# Mutating a nanobody against the copper chaperone PCu(A)C

The target is the copper chaperone PCu(A)C from Pseudomonadota.

Target sequence: MRRLMAALLCIGFVSAPAAADEVKAGTITIADAWARATPPAAQVGGAYLILKNAGSPDKLVSASTPVAERTEFHRMSLEDGVMKMRHLPAIEVPAHGTIELKPGGTHLMLVGLKQPLKEGERFPLTLRFERSGTVELQVAVRKMGASGHGSH

Starting nanobody, numbered sequentially along the chain: QVQLQESGGGLVQAGGSLRLSCAASGGTIYDGSMAWFRQAPGKAREFAAGIMWFFGATDYEDSVKGRFTISRDNAKNTMYLQMNSLKPEDTAVYYCAARTKFLERDPPRESDFDYWGKGTQVTVSS

Modelled complex:
């Protein structure tokens, strides 16, 4: 009379935690990288992200992506009621600071788009920092009218 | 071919307001810019206000800063010029202009624009 050795082996699939869209380069954390979708004939686009610096002052000195011929840095600001846009040679990232790239503010300009940016797609972006080095990340394409950061 | 249609001109007393509209059709202005130029009697046509379409950057001639506001509605493909605190010297024909490629010049020049409306008269009386 020995009936009870059924070892039920349950192999559970443990889902890996969803990776946040954060990427690190030295003391810099890059978060929430996104771009607006573009119409079919567009030759320019905008990309946005958050830079958090846990260390010494640094600069974002270049950016590149295979979806555009070049990437430029620009800042929009309201000056005496005029919304000015200026080219920036670099984006300063202060020690222990946070810099938000957003529509109507500082942004990456994608110049010479090779094809439309379509909502729901992702594209690679390479950033080079003066001190923290080079990092590659993915940019999420959001709807054409998207206006800010947030994971809603 | 982009076509431009102005509206909203008219007669107004000094200190009053008008809003001009310029509807664009027949092409895309997404990458480009739109602007208002004005021609006063006996004078050359001069830049008044401009807007980059995608990014929304604006520029104004010094004499209209603080009184005029340029804007656009992407859904309607329409540019606006809100003109407040109007003066007799604002009397002119106002022309809508468009460029379909990205323009980096600041301020924009008349030769930078490829497409033009027929103009709308604004008359400001004392």
């Amino acid at each position: 009379m020995r009936r009870l050795m059924a070892a039920l082996l349950c192999i559970g699939f443990v889902s890996a935690p969803a990776a946040a869209d954060e990427v690190k380069a030295g003391t810099i954390t890059i978060a929430d990288a996104w771009a607006r979708a573009t119409p079919p004939a567009a030759q320019v686009g905008g990309a946005y992200l958050i830079l958090k610096n846990a260390g010494s002052p640094d600069k974002l000195v270049s950016a590149s992506t295979p979806v555009a011929e070049r990437t430029e840095f620009h800042r929009m600001s309201l000056e005496d009621g005029v919304m000015k846009m200026r080219h920036l040679p670099a984006i300063e990232v202060p020690a222990h600071g946070t810099i938000e790239l957003k529509p109507g503010g500082t942004h990456l300009m994608l110049v010479g788009l090779k094809q439309p940016l379509k909502e729901g797609e992702r594209f690679p972006l390479t950033l080079r920092f003066e001190r923290s080095g080079t990092v590659e990340l993915q940019v999420a394409v959001r709807k054409m009218g998207a206006s800010g950061h947030g994971s809603h | 071919q982009v076509q431009l249609q102005e509206s909203g001109g008219g007669l107004v007393q000094a200190g009053g307001s008008l809003r001009l509209s310029c509807a664009a059709s027949g092409g895309t202005i997404y990458d480009g810019s739109m602007a208002w130029f004005r021609q006063a009697p006996g004078k050359a046509r001069e830049f008044a206000a401009g807007i980059m379409w995608f990014f929304g950057a604006t520029d104004y001639e010094d004499s209209v800063k603080g009184r005029f506001t340029i804007s656009r509605d992407n859904a309607k493909n329409t540019m606006y010029l809100q003109m407040n605190s109007l003066k007799p010297e604002d009397t002119a024909v106002y022309y809508c202009a468009a460029r379909t490629k990205f323009l980096e010049r600041d301020p924009p020049r008349e030769s930078d624009f490829d497409y033009w409306g027929k103009g709308t008269q604004v008359t400001v009386s004392s």

All structures and outcomes here come from computation, and no affinity has been measured.

## Step 1: D31→P

D31→P, in the nanobody's CDR1, is predicted to be damaging. The aspartate rests against target A42 and Q43 and hydrogen-bonds to the backbone of Q43 and V44. Proline cannot make those bonds and restricts the loop's shape, either of which could matter. The mutant has no reliable pose to inspect, and the starting design remains the parent, the best design so far.

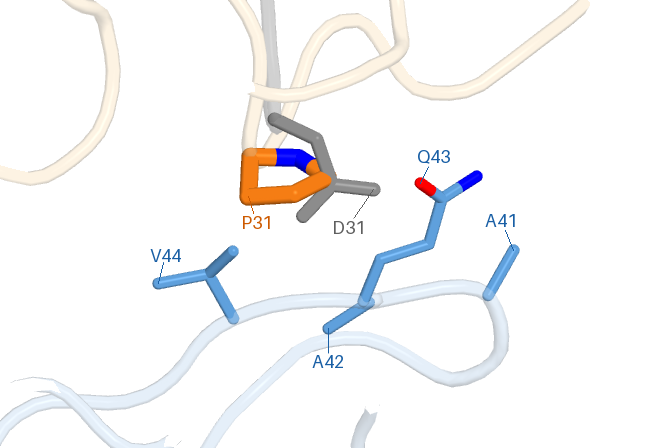
D31→P beside target A42, Q43 and V44, with the old side chain in gray, the new one in orange and the target's residues in blue. Throughout, dashed lines are the polar contacts of just the one model drawn; only those that persist from model to model count as bonds in the text.

## Step 2: D31→W

Putting tryptophan at the same position is predicted to be severely damaging. Again no dependable pose emerges. Tryptophan offers far more surface than aspartate, but a bulky indole is probably a poor substitute for a small polar group that reaches the target's backbone. D31 stays.

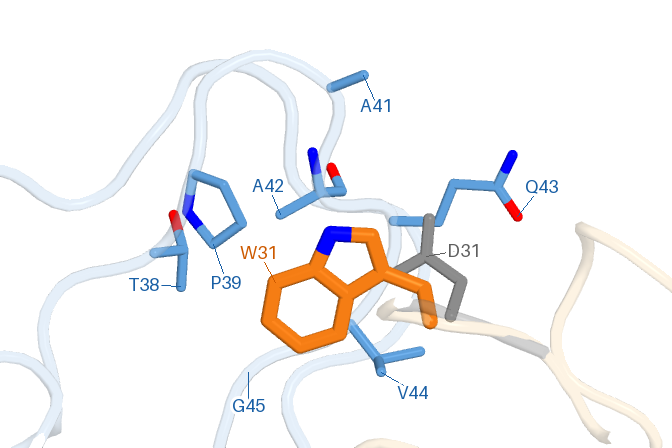
D31→W with target P39 and A41 through G45.

## Step 3: A57→V/T58→Y

This pair of CDR2 mutations is predicted to be damaging. Nanobody A57 lies against target M76, whereas valine touches K84 and M85. Tyrosine at 58 keeps the backbone-to-backbone hydrogen bond with target M83 and packs against V82 and M83, but gives up threonine's additional bond to the M83 backbone. Nearby, nanobody D59 replaces Y60 in touching V82. The loss cannot be assigned to either mutation, and both are dropped.

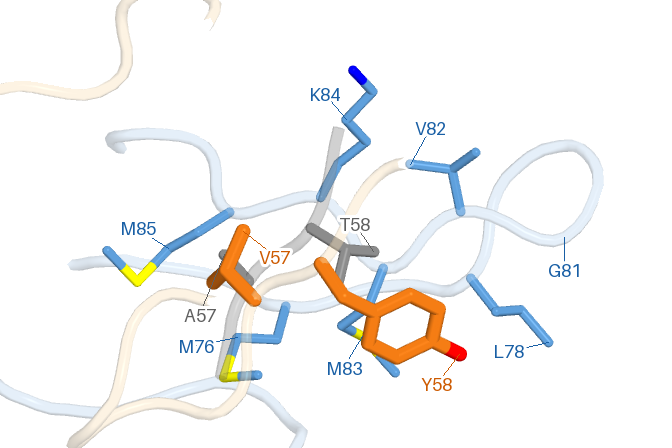
A57→V/T58→Y near target M76 and V82 through M85.

## Step 4: T58→L/F102→Y

Together, these mutations in CDR2 and CDR3 are predicted to be advantageous. Leucine at 58 retains the main-chain bond with target M83 while losing threonine's extra one. Tyrosine at 102 covers target V44 and M109, just as phenylalanine does. These contacts do not explain the gain, and neither mutation can claim it alone. The double mutant becomes the parent.

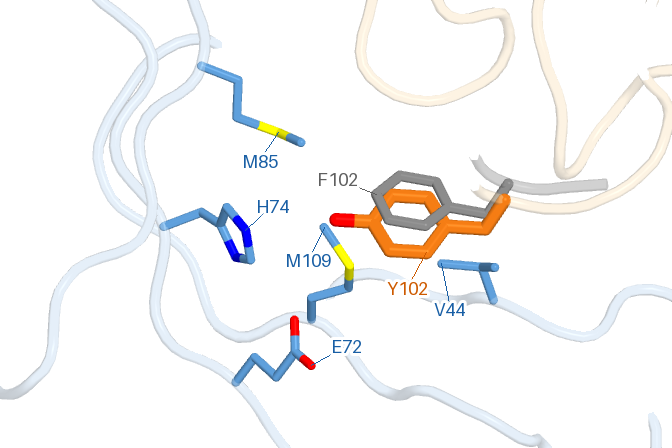
F102→Y with target V44, E72, H74, M85 and M109.

## Step 5: Y30→P

Y30→P in CDR1 is predicted to be highly damaging. The tyrosine lies against T38, P39 and A42 in a target loop, while proline only grazes A41, A42 and Q43. The neighboring nanobody D31 also loses its contact with A42. Several CDR2 residues pick up contacts, but these apparently cannot make up for the missing aromatic ring. The parent is unchanged.

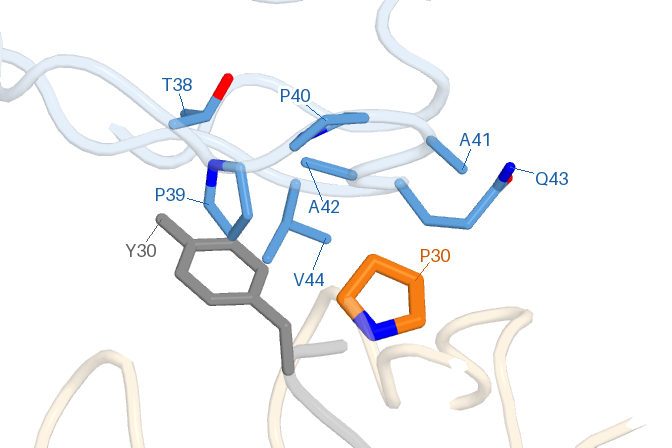
Y30→P beside the target stretch from T38 to V44.

## Step 6: D31→P/L58→V

The combination is predicted to be severely damaging. In the parent, nanobody D31 bonds to the backbone of target Q43 and V44, and L58 pairs its backbone with target M83. The mutant cannot be placed with confidence. Proline at 31 is a plausible culprit given step 1, though valine's share is unknown. Neither is kept.

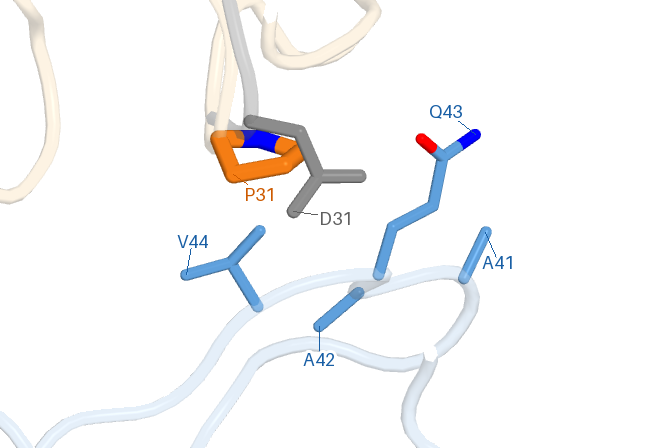
D31→P next to target A41, A42, Q43 and V44.

## Step 7: D31→Y

Tyrosine at nanobody position 31 is predicted to be strongly damaging, and it too leaves no trustworthy pose. Its hydroxyl can form hydrogen bonds, but sits much farther from the main chain than aspartate's carboxylate. The site beside target A42, Q43 and V44 seems to need a short acceptor suited to backbone NH groups. The parent keeps D31.

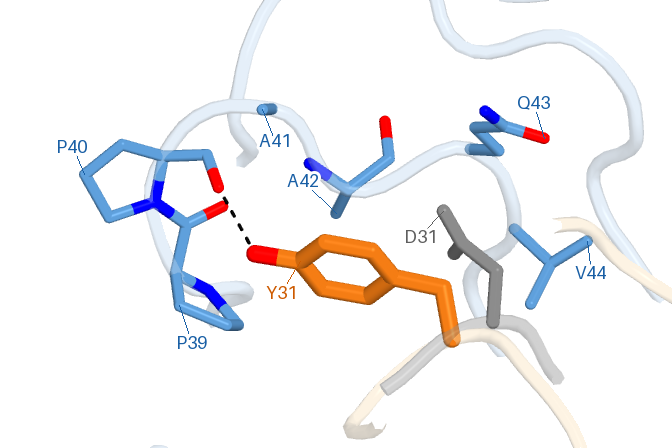
D31→Y with target P39 through V44.

## Step 8: L58→Y

On its own, L58→Y is predicted to be advantageous. The backbone bond with target M83 persists, and the ring adds packing against V82 and M83, two nonpolar residues that suit a broad aromatic face. Elsewhere, nanobody D59 reaches V82 as Y60 and K65 leave it, K65 forms a salt bridge with target D80, and Y102 gains target M85.

This design is the new parent. The result also casts suspicion on A57→V in step 3, although that step has a different background.

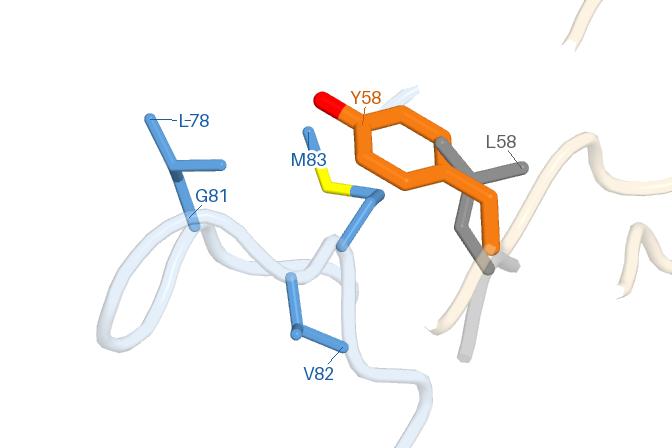
L58→Y beside target L78, G81, V82 and M83.

## Step 9: Y30→D

An aspartate at nanobody position 30 is predicted to be very damaging. Tyrosine's packing against target T38, P39 and A42 shrinks to a faint touch on P39. A short, charged side chain is probably ill suited to covering this uncharged patch, even though aspartate serves well one position along. Y30 is retained.

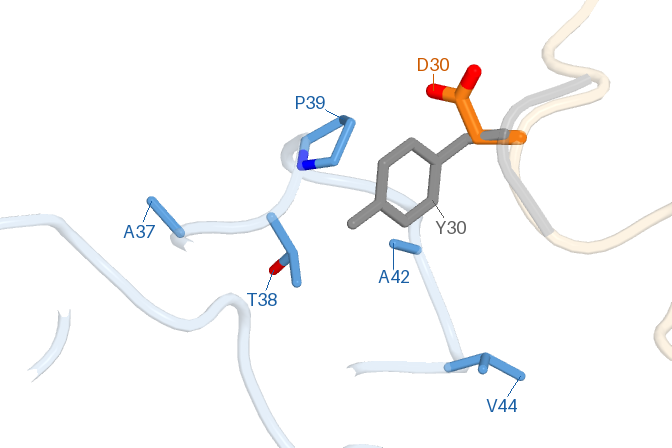
Y30→D near target T38, P39, A42 and V44.

## Step 10: D59→L

D59→L in CDR2 is predicted to be severely damaging. Leucine still packs against target V82, but cannot form aspartate's salt bridge with K84. The bridge from nanobody K65 to target D80 disappears as well. Charge pairing appears to be worth more here than a greasier neighbor for V82, and the mutation is discarded.

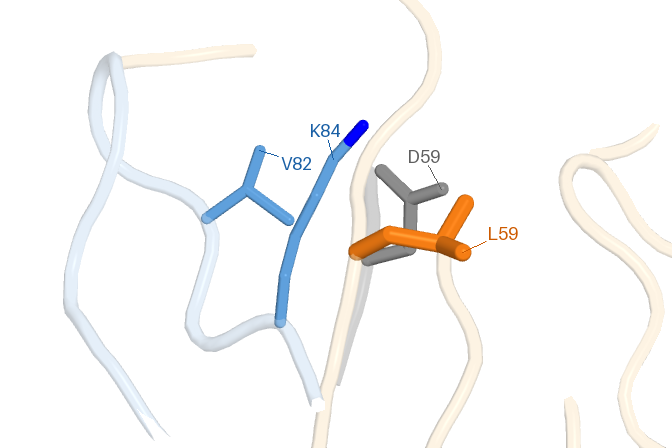
D59→L with target V82 and K84.

## Step 11: Y58→T/D106→T

These two threonines are predicted to be highly damaging. At 58, the extra bond to the target M83 backbone returns, but the ring's packing on V82 and M83 goes, along with the contacts gained elsewhere in step 8. In CDR3, D106 lies against target K84 and forms a salt bridge with it, whereas T106 makes no lasting contact. Both losses may contribute, and the parent stands.

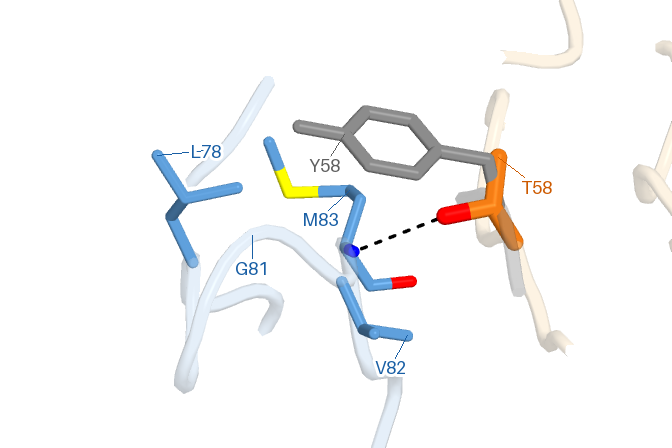
Y58→T beside target L78, G81, V82 and M83.

## Step 12: F55→L

Swapping this CDR2 phenylalanine for leucine is predicted to be damaging. Leucine keeps the contacts with target M85, H107 and M109 and even adds M76. Other contacts shift, with nanobody Y30 losing target T38 and F54 trading R36 for V44. A flat ring may fit among methionines and histidine better than a branched chain does, even if the latter touches more residues. F55 stays.

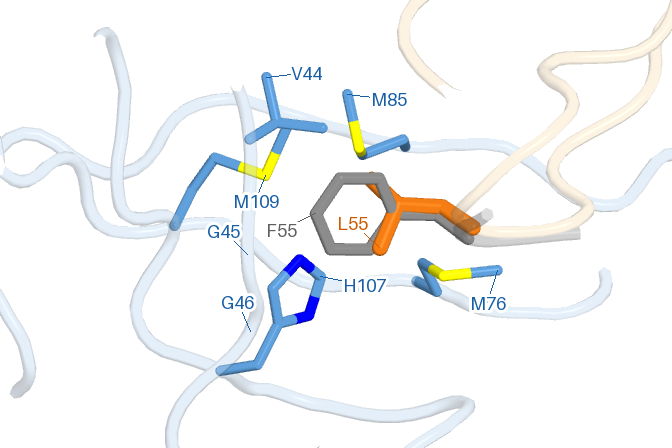
F55→L among target M76, M85, H107 and M109.

## Step 13: Y30→G

Removing the side chain at nanobody position 30 is predicted to be severely damaging. Glycine scarcely reaches target P39 and leaves T38 and A42 without their partner. A new contact between nanobody K101 and target Q43 does not compensate. As with proline and aspartate, the likely problem is lost coverage of the loop, so the parent keeps its tyrosine.

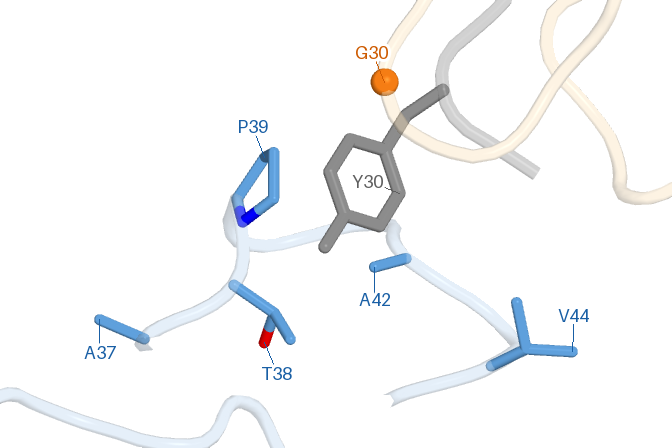
Y30→G near target T38, P39, A42 and V44.

## Step 14: Y30→H

Y30→H is predicted to be advantageous. Histidine preserves the packing against target T38, P39 and A42 and adds a hydrogen bond to the backbone of V44. Its imidazole seems to do two jobs, supplying the flat face that proline, aspartate and glycine lack while bringing a polar nitrogen close to the target's main chain. The H30 design takes over as parent.

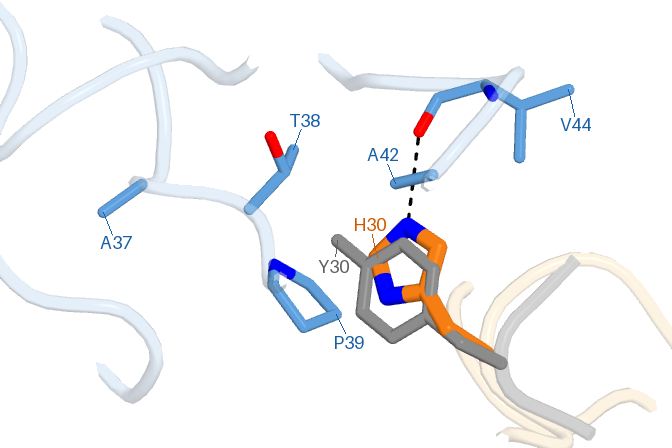
Y30→H with target T38, P39, A42 and V44.

## Step 15: E104→L

In CDR3, E104→L is predicted to be damaging. The parent's glutamate hydrogen-bonds to target H74, and leucine exchanges that bond for packing against M85. The nanobody already touches this methionine through M52, F55 and Y102, so another nonpolar contact may add less than the polar one is worth. E104 remains.

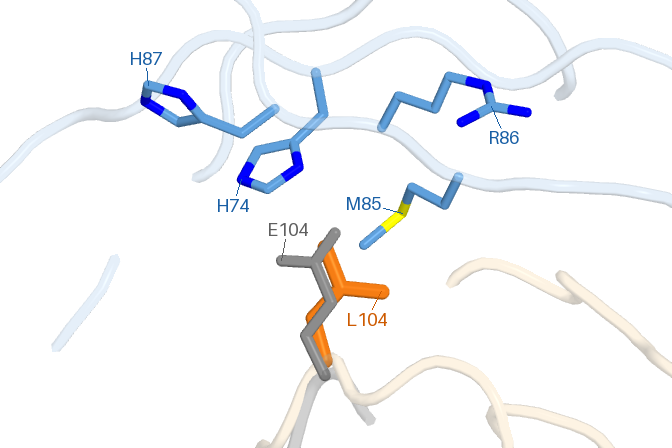
E104→L near target H74, M85, R86 and H87.

## Step 16: Y58→T/E104→L

This pairing is also predicted to be damaging. Leucine at 104 again trades target H74 for M85. Threonine at 58 recovers its extra bond to M83 but gives up the packing on V82 and M83, and the salt bridge from nanobody K65 to target D80 is lost. Neither mutation is kept.

The penalty is milder than in step 11, which shares Y58→T. That suggests nanobody D106 matters, though the two parents differ at position 30.

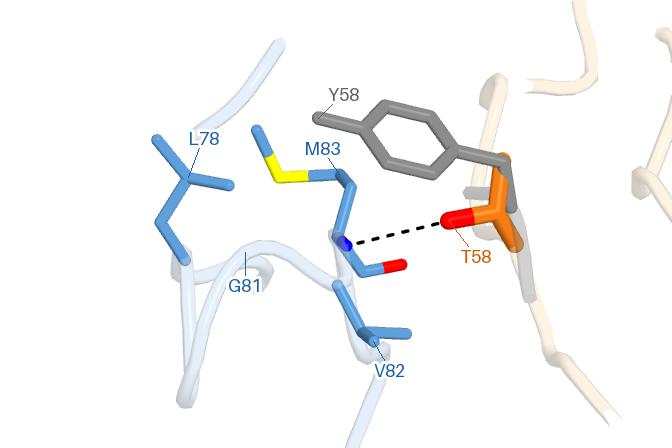
Y58→T with target L78, G81, V82 and M83.

## Step 17: G56→E

G56→E in CDR2 is predicted to be damaging. Glycine and glutamate alike only brush target M76 and M83, so the new charge finds no partner. Meanwhile, nanobody K65 loses its bridge to target D80, and E104 sits near the like-charged target E72. The loop may also depend on glycine's flexibility, but the contacts do not settle the cause. The parent is kept.

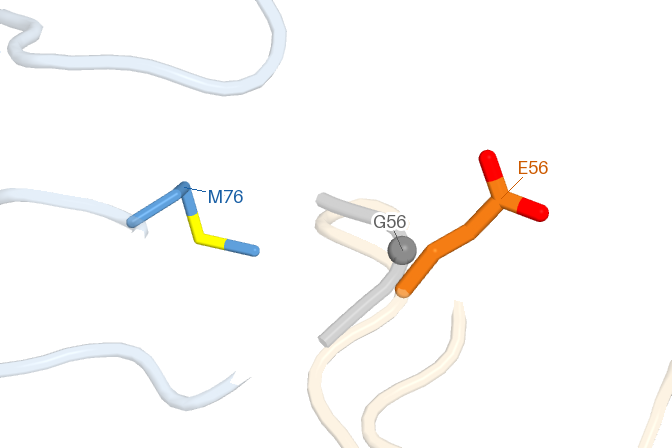
G56→E next to target M76.

## The final design

The best design is the parent from step 14, carrying Y30→H/T58→Y/F102→Y relative to the start. It is predicted to be a large improvement on the starting nanobody, with a confidently modelled interface.

Final sequence: QVQLQESGGGLVQAGGSLRLSCAASGGTIHDGSMAWFRQAPGKAREFAAGIMWFFGAYDYEDSVKGRFTISRDNAKNTMYLQMNSLKPEDTAVYYCAARTKYLERDPPRESDFDYWGKGTQVTVSS

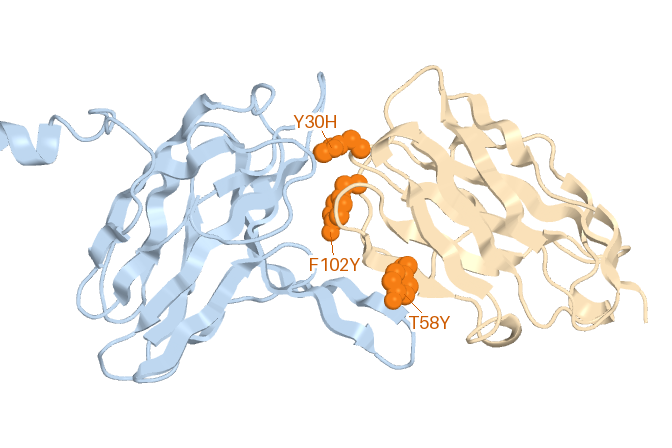
The whole final complex, with the target in pale blue, the nanobody in pale orange and the side chains that differ from the start as orange spheres.

## What this target wants from a binder

Along target T38 to V44, the predictions favor an aromatic ring beside a short hydrogen-bond acceptor. Histidine does best of the residues tried at nanobody position 30, covering the loop and bonding to the V44 backbone. Aspartate belongs at 31, where it reaches the backbone of Q43 and V44.

On the methionine-rich strands, they favor aromatic packing. Nanobody F55 covers target V44, M85, H107 and M109, and Y58 lies against V82 and M83 while pairing backbones with M83. Nanobody M52, F54 and Y102 complete this surface, although none is tested alone.

Around that packing, they favor keeping polar partners. Nanobody D59 and D106 both pair with target K84, with the more direct evidence for D59. Nanobody E104 bonds to target H74, and K65 pairs with D80.

The predictions argue against proline, aspartate or glycine at nanobody position 30, proline or large aromatics at 31, and glutamate at 56. They also disfavor leucine in place of F55, D59 or E104, where nonpolar contact alone does not seem to replace a well-fitted ring, a salt bridge or a hydrogen bond.